# Holding the Tip of a PIN-Domain Protein: An Antibody Fv, Swap by Swap

Our target is a PIN domain-containing protein from Thermococcus, and our binder is an antibody Fv with a heavy chain (HC) and a light chain (LC). Every structure here is computed, and every binding change is a structure prediction model's judgment of the interface, not a laboratory measurement.

Target sequence: MRENTLLVVNTNVLFSFFGKSTTTRELIFLLSGRLISPKFAIEELYEHKNVIMKKARITPEDFESLISTLREHVMFVEEEFYAEFIPLALEITPDKDDVDFVALSLKINAPLWSNDKRLKEVDEIQVLTTKELLKILGIG

Starting design: VH: EVHLVESGGALVKPGGSLKLSCAASGFTISNSYKSWVRQTPDKRLEWVATIESLLKFIYYPDSVKGQFTISRDNAKNTLYLQMSSLKSEDTAMYYCSIVDSNNPDYWGQGTSVTVSS VL: DVLMTQTPLSLPVSLGDQASISCKSSQSLVLSDDYSNLEWYLQKPGQSPKLLVYKVSNRYSGVPDRFSGSGSGTDFTLKISRVEAEDLGTYYCFQNLFNPYAFGGGTKLEIK

Folding the sequences together gives this model.
Amino acid sequence: MRENTLLVVNTNVLFSFFGKSTTTRELIFLLSGRLISPKFAIEELYEHKNVIMKKARITPEDFESLISTLREHVMFVEEEFYAEFIPLALEITPDKDDVDFVALSLKINAPLWSNDKRLKEVDEIQVLTTKELLKILGIG
Amino acid sequence: EVHLVESGGALVKPGGSLKLSCAASGFTISNSYKSWVRQTPDKRLEWVATIESLLKFIYYPDSVKGQFTISRDNAKNTLYLQMSSLKSEDTAMYYCSIVDSNNPDYWGQGTSVTVSS
Amino acid sequence: DVLMTQTPLSLPVSLGDQASISCKSSQSLVLSDDYSNLEWYLQKPGQSPKLLVYKVSNRYSGVPDRFSGSGSGTDFTLKISRVEAEDLGTYYCFQNLFNPYAFGGGTKLEIK
Repeated sequence: MRENTLLVVNTNVLFSFFGKSTTTRELIFLLSGRLISPKFAIEELYEHKNVIMKKARITPEDFESLISTLREHVMFVEEEFYAEFIPLALEITPDKDDVDFVALSLKINAPLWSNDKRLKEVDEIQVLTTKELLKILGIG
Repeated sequence: EVHLVESGGALVKPGGSLKLSCAASGFTISNSYKSWVRQTPDKRLEWVATIESLLKFIYYPDSVKGQFTISRDNAKNTLYLQMSSLKSEDTAMYYCSIVDSNNPDYWGQGTSVTVSS
Repeated sequence: DVLMTQTPLSLPVSLGDQASISCKSSQSLVLSDDYSNLEWYLQKPGQSPKLLVYKVSNRYSGVPDRFSGSGSGTDFTLKISRVEAEDLGTYYCFQNLFNPYAFGGGTKLEIK
């Protein structure tokens, strides 16, 4: 049986991809092919495009290039893929903005990569911070 | 030469417990993808537990969650399956399956578990 | 749970025939733009299962080129171009995208 372990990535982790030489960017490259997120997360990145470009000091062309690169390393899935778990995720998730990520984690039984420690209160899923992930991989 | 040898299969009464072993030789299991798969008498294959190679997370189907526990001892190069509260539905041949990027997809010969009054 | 339905349940052949085995899933196994996580196994009589094909179409090391996998979405096929005696046994498809990970019910390839 060949490995197919996936890791769900939330939007705040994806924001860090746009920063230069970040630990998050290095991990996304290292974990390429194992990362999955709701397509909603791409929409959130575009909604915050101007803030991201200002903080990262990048052009609109650079932003689009980084989005294209991100799509090569992270699988983005439609809501229909995890929709049946949205009602349960609504019941158990502290912040409604995280519901799609929790629902996806439940659907595929995959850990959620997030630095929001409130999500660790959701007993139904496994939540990893960036620091925990580095420790597991023997990097940090 | 590389192989996996399962052991610990037995006849047990319903409600009993059993611990299966899968001893690996010729390669190191510490960074491998490790699974248990069972084959019921009707020849159906059923996945029952996994320890993944990279993140070391452990997965079970709901049907055995809370009943079975997968573990390993890297120093003994051995994979384990602890089974409790056994039912007749758990009667099967139990195989271990181990793979990583540097090694072939290995399966043992299986060990037989029978749960009967 | 995702159902993995194999047809036929039994496939009688003569040596040298082409064989084709179907595996259908009750849900699409496509994630976003690619699907990669359907496997095929052969269990010969008296043996444990052995991997033949991974990620739909990739032959595992040492598997003869007469085996080919194809498919997408919910429909997958394993073809054997010229059946040999060592190919006899039971074939299983397997998905490990959705919990619980699941095998098909098996297809027995046997001599007429």

Residues are counted sequentially along each chain, not by an antibody numbering scheme.

In the predicted pose, the two chains close around the target's first residues. Target M1 sits deepest, against HC Y33, S35, V37, W47 and W107 and LC Y41 and F94, while the side chains of HC S97 and D105 hydrogen-bond to its backbone. LC E39 and N96 do the same for the backbone of target R2. To one side, HC CDR-H2 runs over R34, L137, P111, Q126 and L128. To the other, LC L31 packs into a greasy patch of I36, M75, V77 and F81, and LC F98 and N99 reach F81, K107 and N109. This is our first reference. Each variant is compared with the reference of the moment.

## 1. HC L55N and HC Y59V

Both swaps are in CDR-H2. In the reference, L55 grazes target L7, L133 and I136, and Y59 packs on T5 and N109. If the binder takes on L55N and Y59V, its engagement with the target will likely be badly impaired. The reference stays. The model settles on no pose we can trust, so there are no new contacts to read. A plausible reason is that L55N puts a polar group among greasy target residues while Y59V gives up an aromatic ring, but the pair can't be separated.

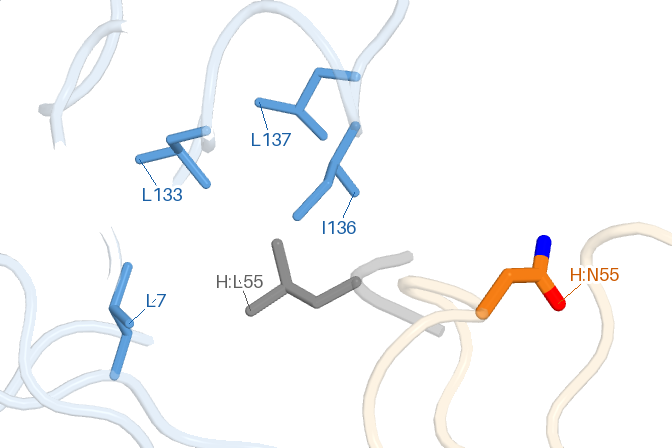
HC L55N (old side chain gray, new one orange, target residues blue), with target L7, L133, I136 and L137 drawn. Each close-up shows one of several predicted models, with close polar atoms joined by dashes; the text goes by what most predictions agree on, which may be fewer bonds.

## 2. HC Y33R and HC S35R

Now to CDR-H1, over the target's tip. Y33 packs on M1, R2 and E3, and the small S35 sits against M1. The binder with Y33R and S35R is predicted to underperform the reference, which stays. Again the predicted pose is too uncertain to interpret. The likely trouble is two long, positively charged side chains brought into a crowded site that already holds target R2.

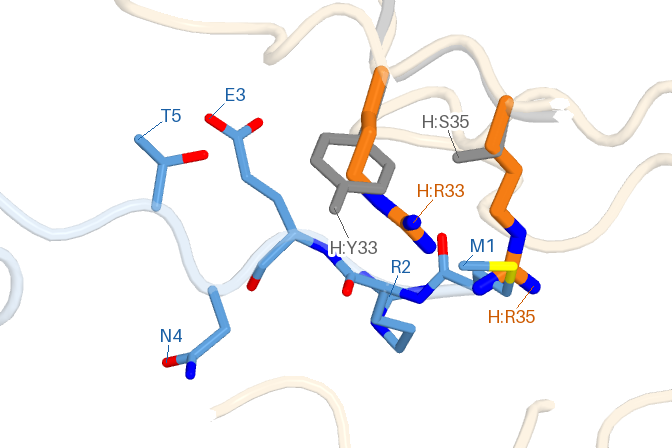
HC Y33R and HC S35R, with target M1, R2, E3, N4 and T5 drawn.

## 3. LC Q27L and LC L97I

Over to the light chain. Q27, in CDR-L1, hydrogen-bonds to target K107, and L97, in CDR-L3, packs on F81. Entry for Q27L and L97I: relative to the reference, predicted binding deteriorates. We keep the reference. No reliable new contacts emerge. Leucine's side chain can't hydrogen-bond to K107, which may be part of the cost. L97I trades one greasy residue for another, so its share is harder to guess.

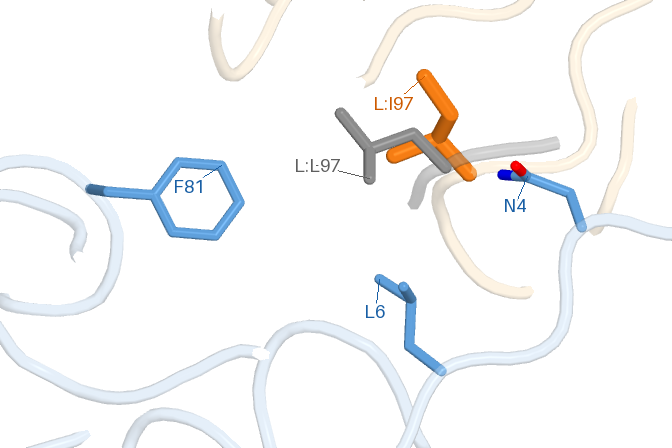
LC L97I, with target N4, L6 and F81 drawn.

## 4. HC Y33I and LC S32F

We return to Y33, still packed on M1, R2 and E3, this time with isoleucine. Alongside it comes a swap at LC S32 in CDR-L1, which has no steady contact with the target. Swapping in Y33I and S32F will, by the model's prediction, leave the binder a much weaker binder of the target. The reference holds. The pose is once more too unsure to read. Isoleucine is greasy but has no aromatic ring, and that may matter at Y33. The added phenylalanine could contribute too.

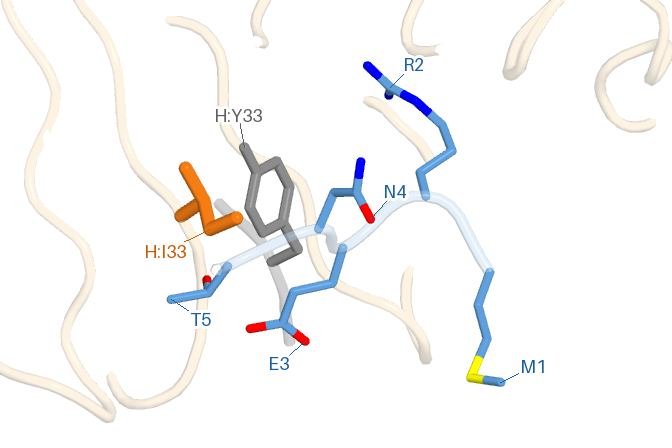
HC Y33I, with target M1, R2, E3, N4 and T5 drawn.

## 5. HC L54I, HC K56G and LC S32N

Three swaps this time. In CDR-H2, L54 packs on target R34 and L137, while K56 touches nothing steadily. In CDR-L1, neither does S32. With L54I, K56G and S32N in place, predicted binding rises, and this variant becomes the new reference. I54 now only grazes I136, and G56 remains without contact, but LC N32 packs on M75. Nearby, HC L55 gains packing on I136, LC Y35 gains packing on L6, and the backbones of LC N99 and target K107 pair up. The new contacts plausibly outweigh what position 54 gives up, though no single swap can claim the gain.

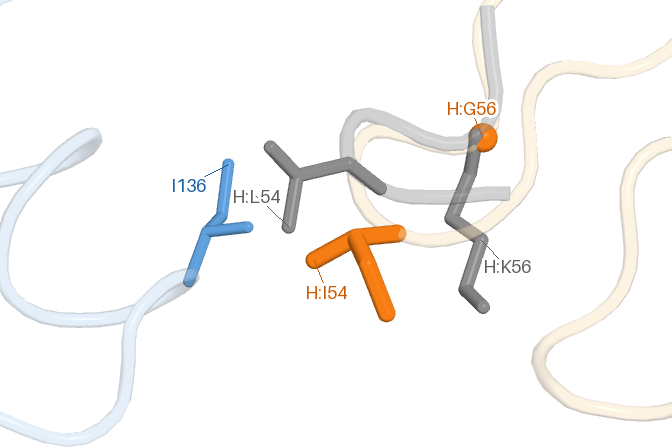
HC L54I and HC K56G, with target I136 drawn.

## 6. LC F94V and LC N99G

Both swaps fall in CDR-L3. F94 packs on M1. N99 packs on and hydrogen-bonds to N109, and also shares that backbone pairing with K107. F94V plus N99G probably impairs binding, and severely. The reference is unchanged, and the model offers no dependable pose. Valine is smaller than phenylalanine and has no ring to lay on M1, and glycine has no side chain to reach N109. Either loss could hurt.

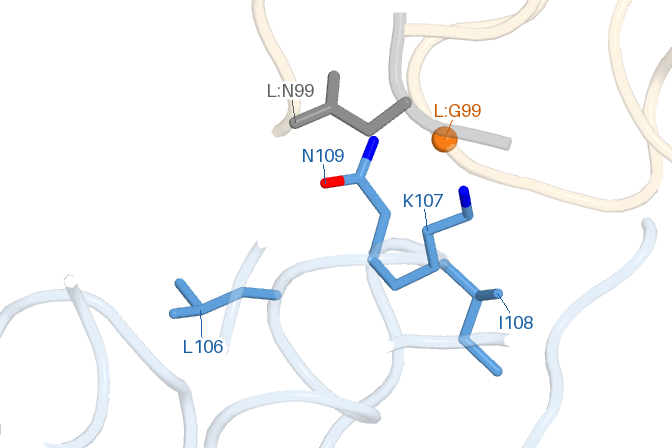
LC N99G, with target L106, K107, I108 and N109 drawn.

## 7. LC F94L and LC L97D

F94 is tested again, now with leucine. Its partner is L97, which in the current reference only brushes N4, L6, K107 and I108. If the binder takes on F94L and L97D, its engagement with the target will likely be heavily impaired. Nothing is carried forward. There is no trustworthy pose to examine. Aspartate places a charge near greasy L6 and I108, a likely penalty, and F94 has again lost its ring.

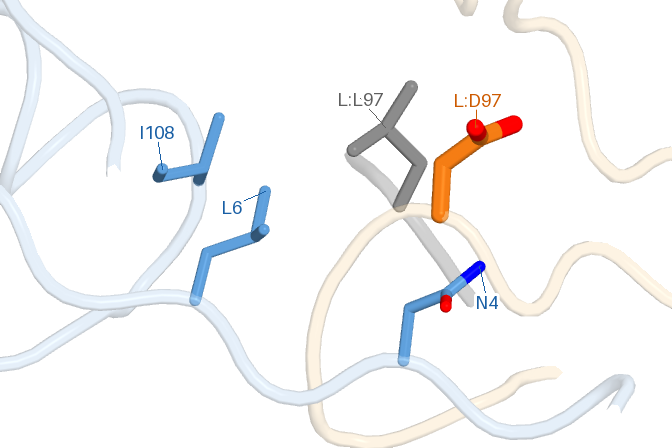
LC L97D, with target N4, L6 and I108 drawn.

## 8. LC N37V and LC N99Y

N37, in CDR-L1, packs on target N4. N99 is as before: contact and a hydrogen bond with N109, plus the backbone pairing with K107. The binder with N37V and N99Y is predicted to underperform the reference, so the reference stays. Here we do get contacts. V37 still packs on N4 and Y99 still packs on N109, but both of position 99's hydrogen bonds are gone, and HC Y59 loses its contacts with N109. The large aromatic ring seems a poor stand-in for a compact amide.

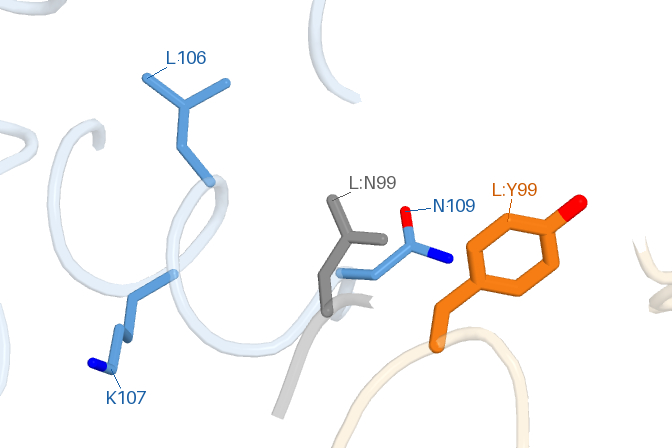
LC N99Y, with target L106, K107 and N109 drawn.

## 9. HC S53G, HC Y59F and LC N99L

S53, in CDR-H2, hydrogen-bonds to target E3 through both backbone and side chain. Y59 packs on N109 and hydrogen-bonds to its backbone. N99 keeps its familiar role. Entry for S53G, Y59F and N99L: relative to the reference, predicted binding deteriorates. The reference remains. G53 keeps only the backbone bond, F59 shifts its packing to T5, and L99 packs on N109 without a hydrogen bond. LC Q27 also loses its bond to K107. The common thread is lost polar groups, although HC I54 does gain packing on R34.

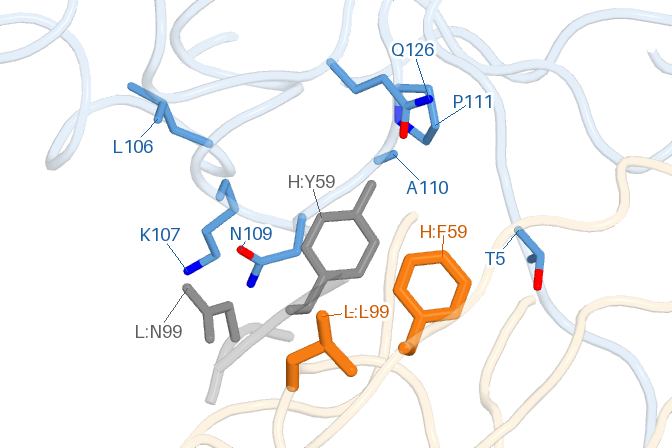
LC N99L and HC Y59F, with target T5, L106, K107, N109, A110, P111 and Q126 drawn.

## 10. LC F98L and LC N99Q

These are neighbors in CDR-L3. F98 packs on F81, K107 and I108, and N99 is the N109 contact we now know well. Swapping in F98L and N99Q will, the model predicts, leave the binder a stronger binder of the target, and it becomes the new reference. L98 keeps F81 and K107. Q99 keeps both its packing on N109 and its hydrogen bond, while the backbone pairing with K107 disappears. HC Y59 loses its contacts with N109 here as well, so that loss needn't be decisive. Glutamine retains the amide that glycine, tyrosine and leucine lack, a likely advantage, though F98L may share the credit.

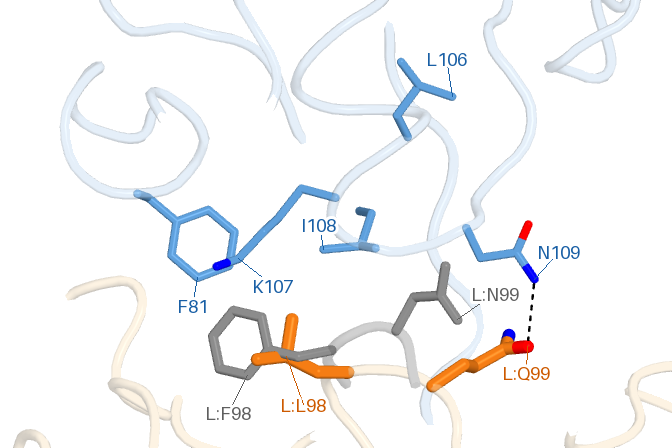
LC N99Q and LC F98L, with target F81, L106, K107, I108 and N109 drawn.

## 11. LC Y54S and LC Y60F

Both tyrosines, Y54 in the framework and Y60 in CDR-L2, lie at the edge and just graze R2. With Y54S and Y60F in place, predicted binding stays level, and the reference is kept. S54 and F60 graze R2 just as lightly. With so little contact at stake, the side chain's identity probably counts for little.

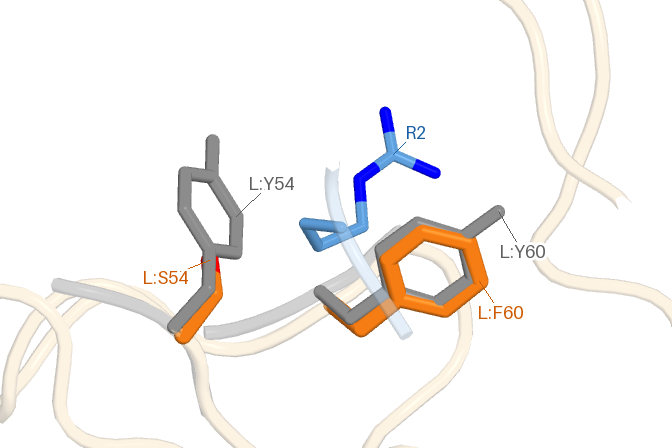
LC Y60F and LC Y54S, with target R2 drawn.

## 12. HC N103L and LC Y101F

N103, in CDR-H3, brushes R2, and Y101, in CDR-L3, brushes N4. N103L with Y101F probably makes no real difference to binding, so the reference stands. The replacements touch the same residues just as faintly. HC S53 does lose its backbone hydrogen bond to E3, without a visible predicted cost.

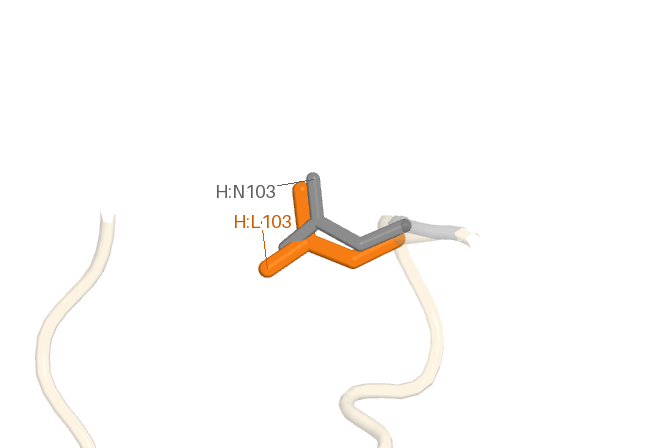
HC N103L, with no target residue close enough to be drawn.

## 13. HC F57N and LC S36T

F57, in CDR-H2, packs on target P111, Q126 and L128. S36, in CDR-L1, has no steady contact. If the binder takes on F57N and S36T, its engagement with the target will likely be enhanced, and we have a new reference. N57 trades the packing for a hydrogen bond to Q126, and T36 still touches nothing steadily. HC Y33 gains packing on N4, I54 on T5 and Y59 on N109. A polar partner for the polar Q126 is a reasonable explanation, with S36T's part unresolved.

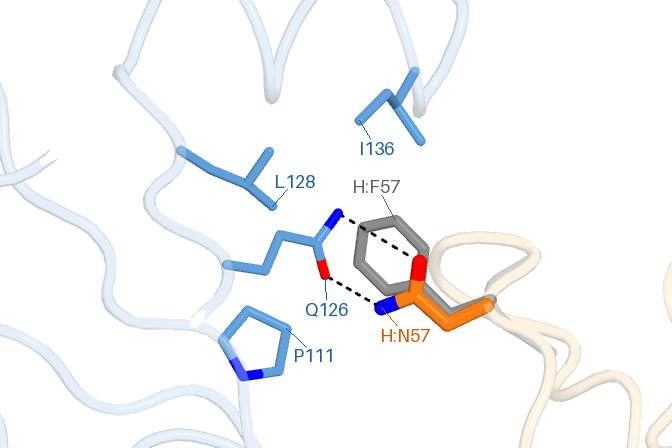
HC F57N, with target P111, Q126, L128 and I136 drawn.

## 14. HC Y33H and HC P104E

Y33 now packs on M1, R2, E3 and N4 and hydrogen-bonds to N4. P104, in CDR-H3, has no steady contact. The binder with Y33H and P104E is predicted to match the reference, which stays. H33 keeps only R2 and E3, and E104 touches nothing steadily. HC S53 loses its hydrogen bonds to E3, while N103's backbone gains one to R2. Histidine is still aromatic, which may help it stand in for tyrosine, but the contacts alone don't explain the tie.

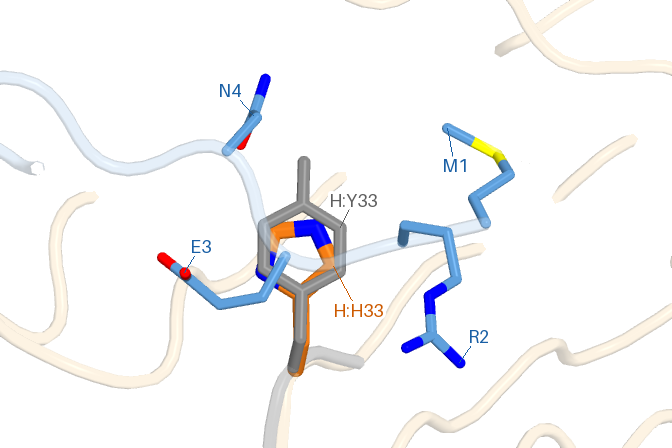
HC Y33H, with target M1, R2, E3 and N4 drawn.

## What this target wants from a binder

The overall best is the variant with HC F57N and LC S36T, which also carries HC L54I and K56G and LC S32N, F98L and N99Q. It is predicted to bind far better than the starting design.

Final design: VH: EVHLVESGGALVKPGGSLKLSCAASGFTISNSYKSWVRQTPDKRLEWVATIESILGNIYYPDSVKGQFTISRDNAKNTLYLQMSSLKSEDTAMYYCSIVDSNNPDYWGQGTSVTVSS VL: DVLMTQTPLSLPVSLGDQASISCKSSQSLVLNDDYTNLEWYLQKPGQSPKLLVYKVSNRYSGVPDRFSGSGSGTDFTLKISRVEAEDLGTYYCFQNLLQPYAFGGGTKLEIK

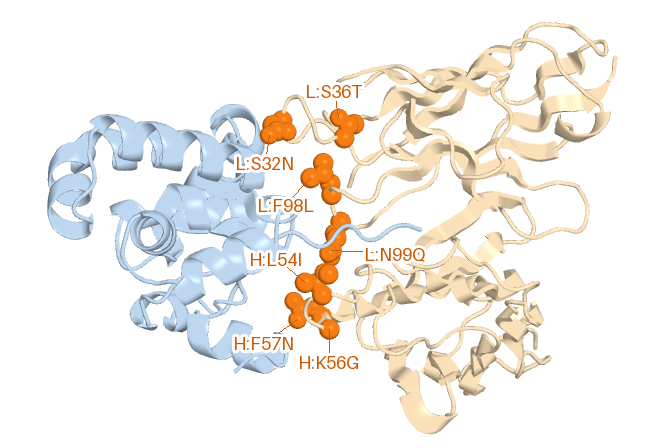
The whole final complex, target pale blue and binder pale orange, with the side chains that differ from the start as orange spheres.

The predictions favor a binder that wraps the target's first residues. Over M1 to N4, HC 33 appears to want an aromatic side chain: tyrosine and histidine hold up, while the variants with arginine or isoleucine fall. LC F94 is best left aromatic on M1, since the variants with valine and leucine both drop sharply, though each had a partner swap. Next to N109, LC 99 favors an amide of the right reach, asparagine or better glutamine, over glycine, tyrosine or leucine. HC 57 does well with a polar asparagine facing Q126.

Keep LC 97 greasy and uncharged, and leucine is the safest choice seen. Keep HC L55 greasy too, and leave LC Q27 its link to K107. These last cautions rest on paired swaps, so hold them loosely. Avoid crowding the tip with extra positive charge near R2. The edge positions that only graze R2 or N4, such as LC 54 and 60 or HC 103, leave more freedom.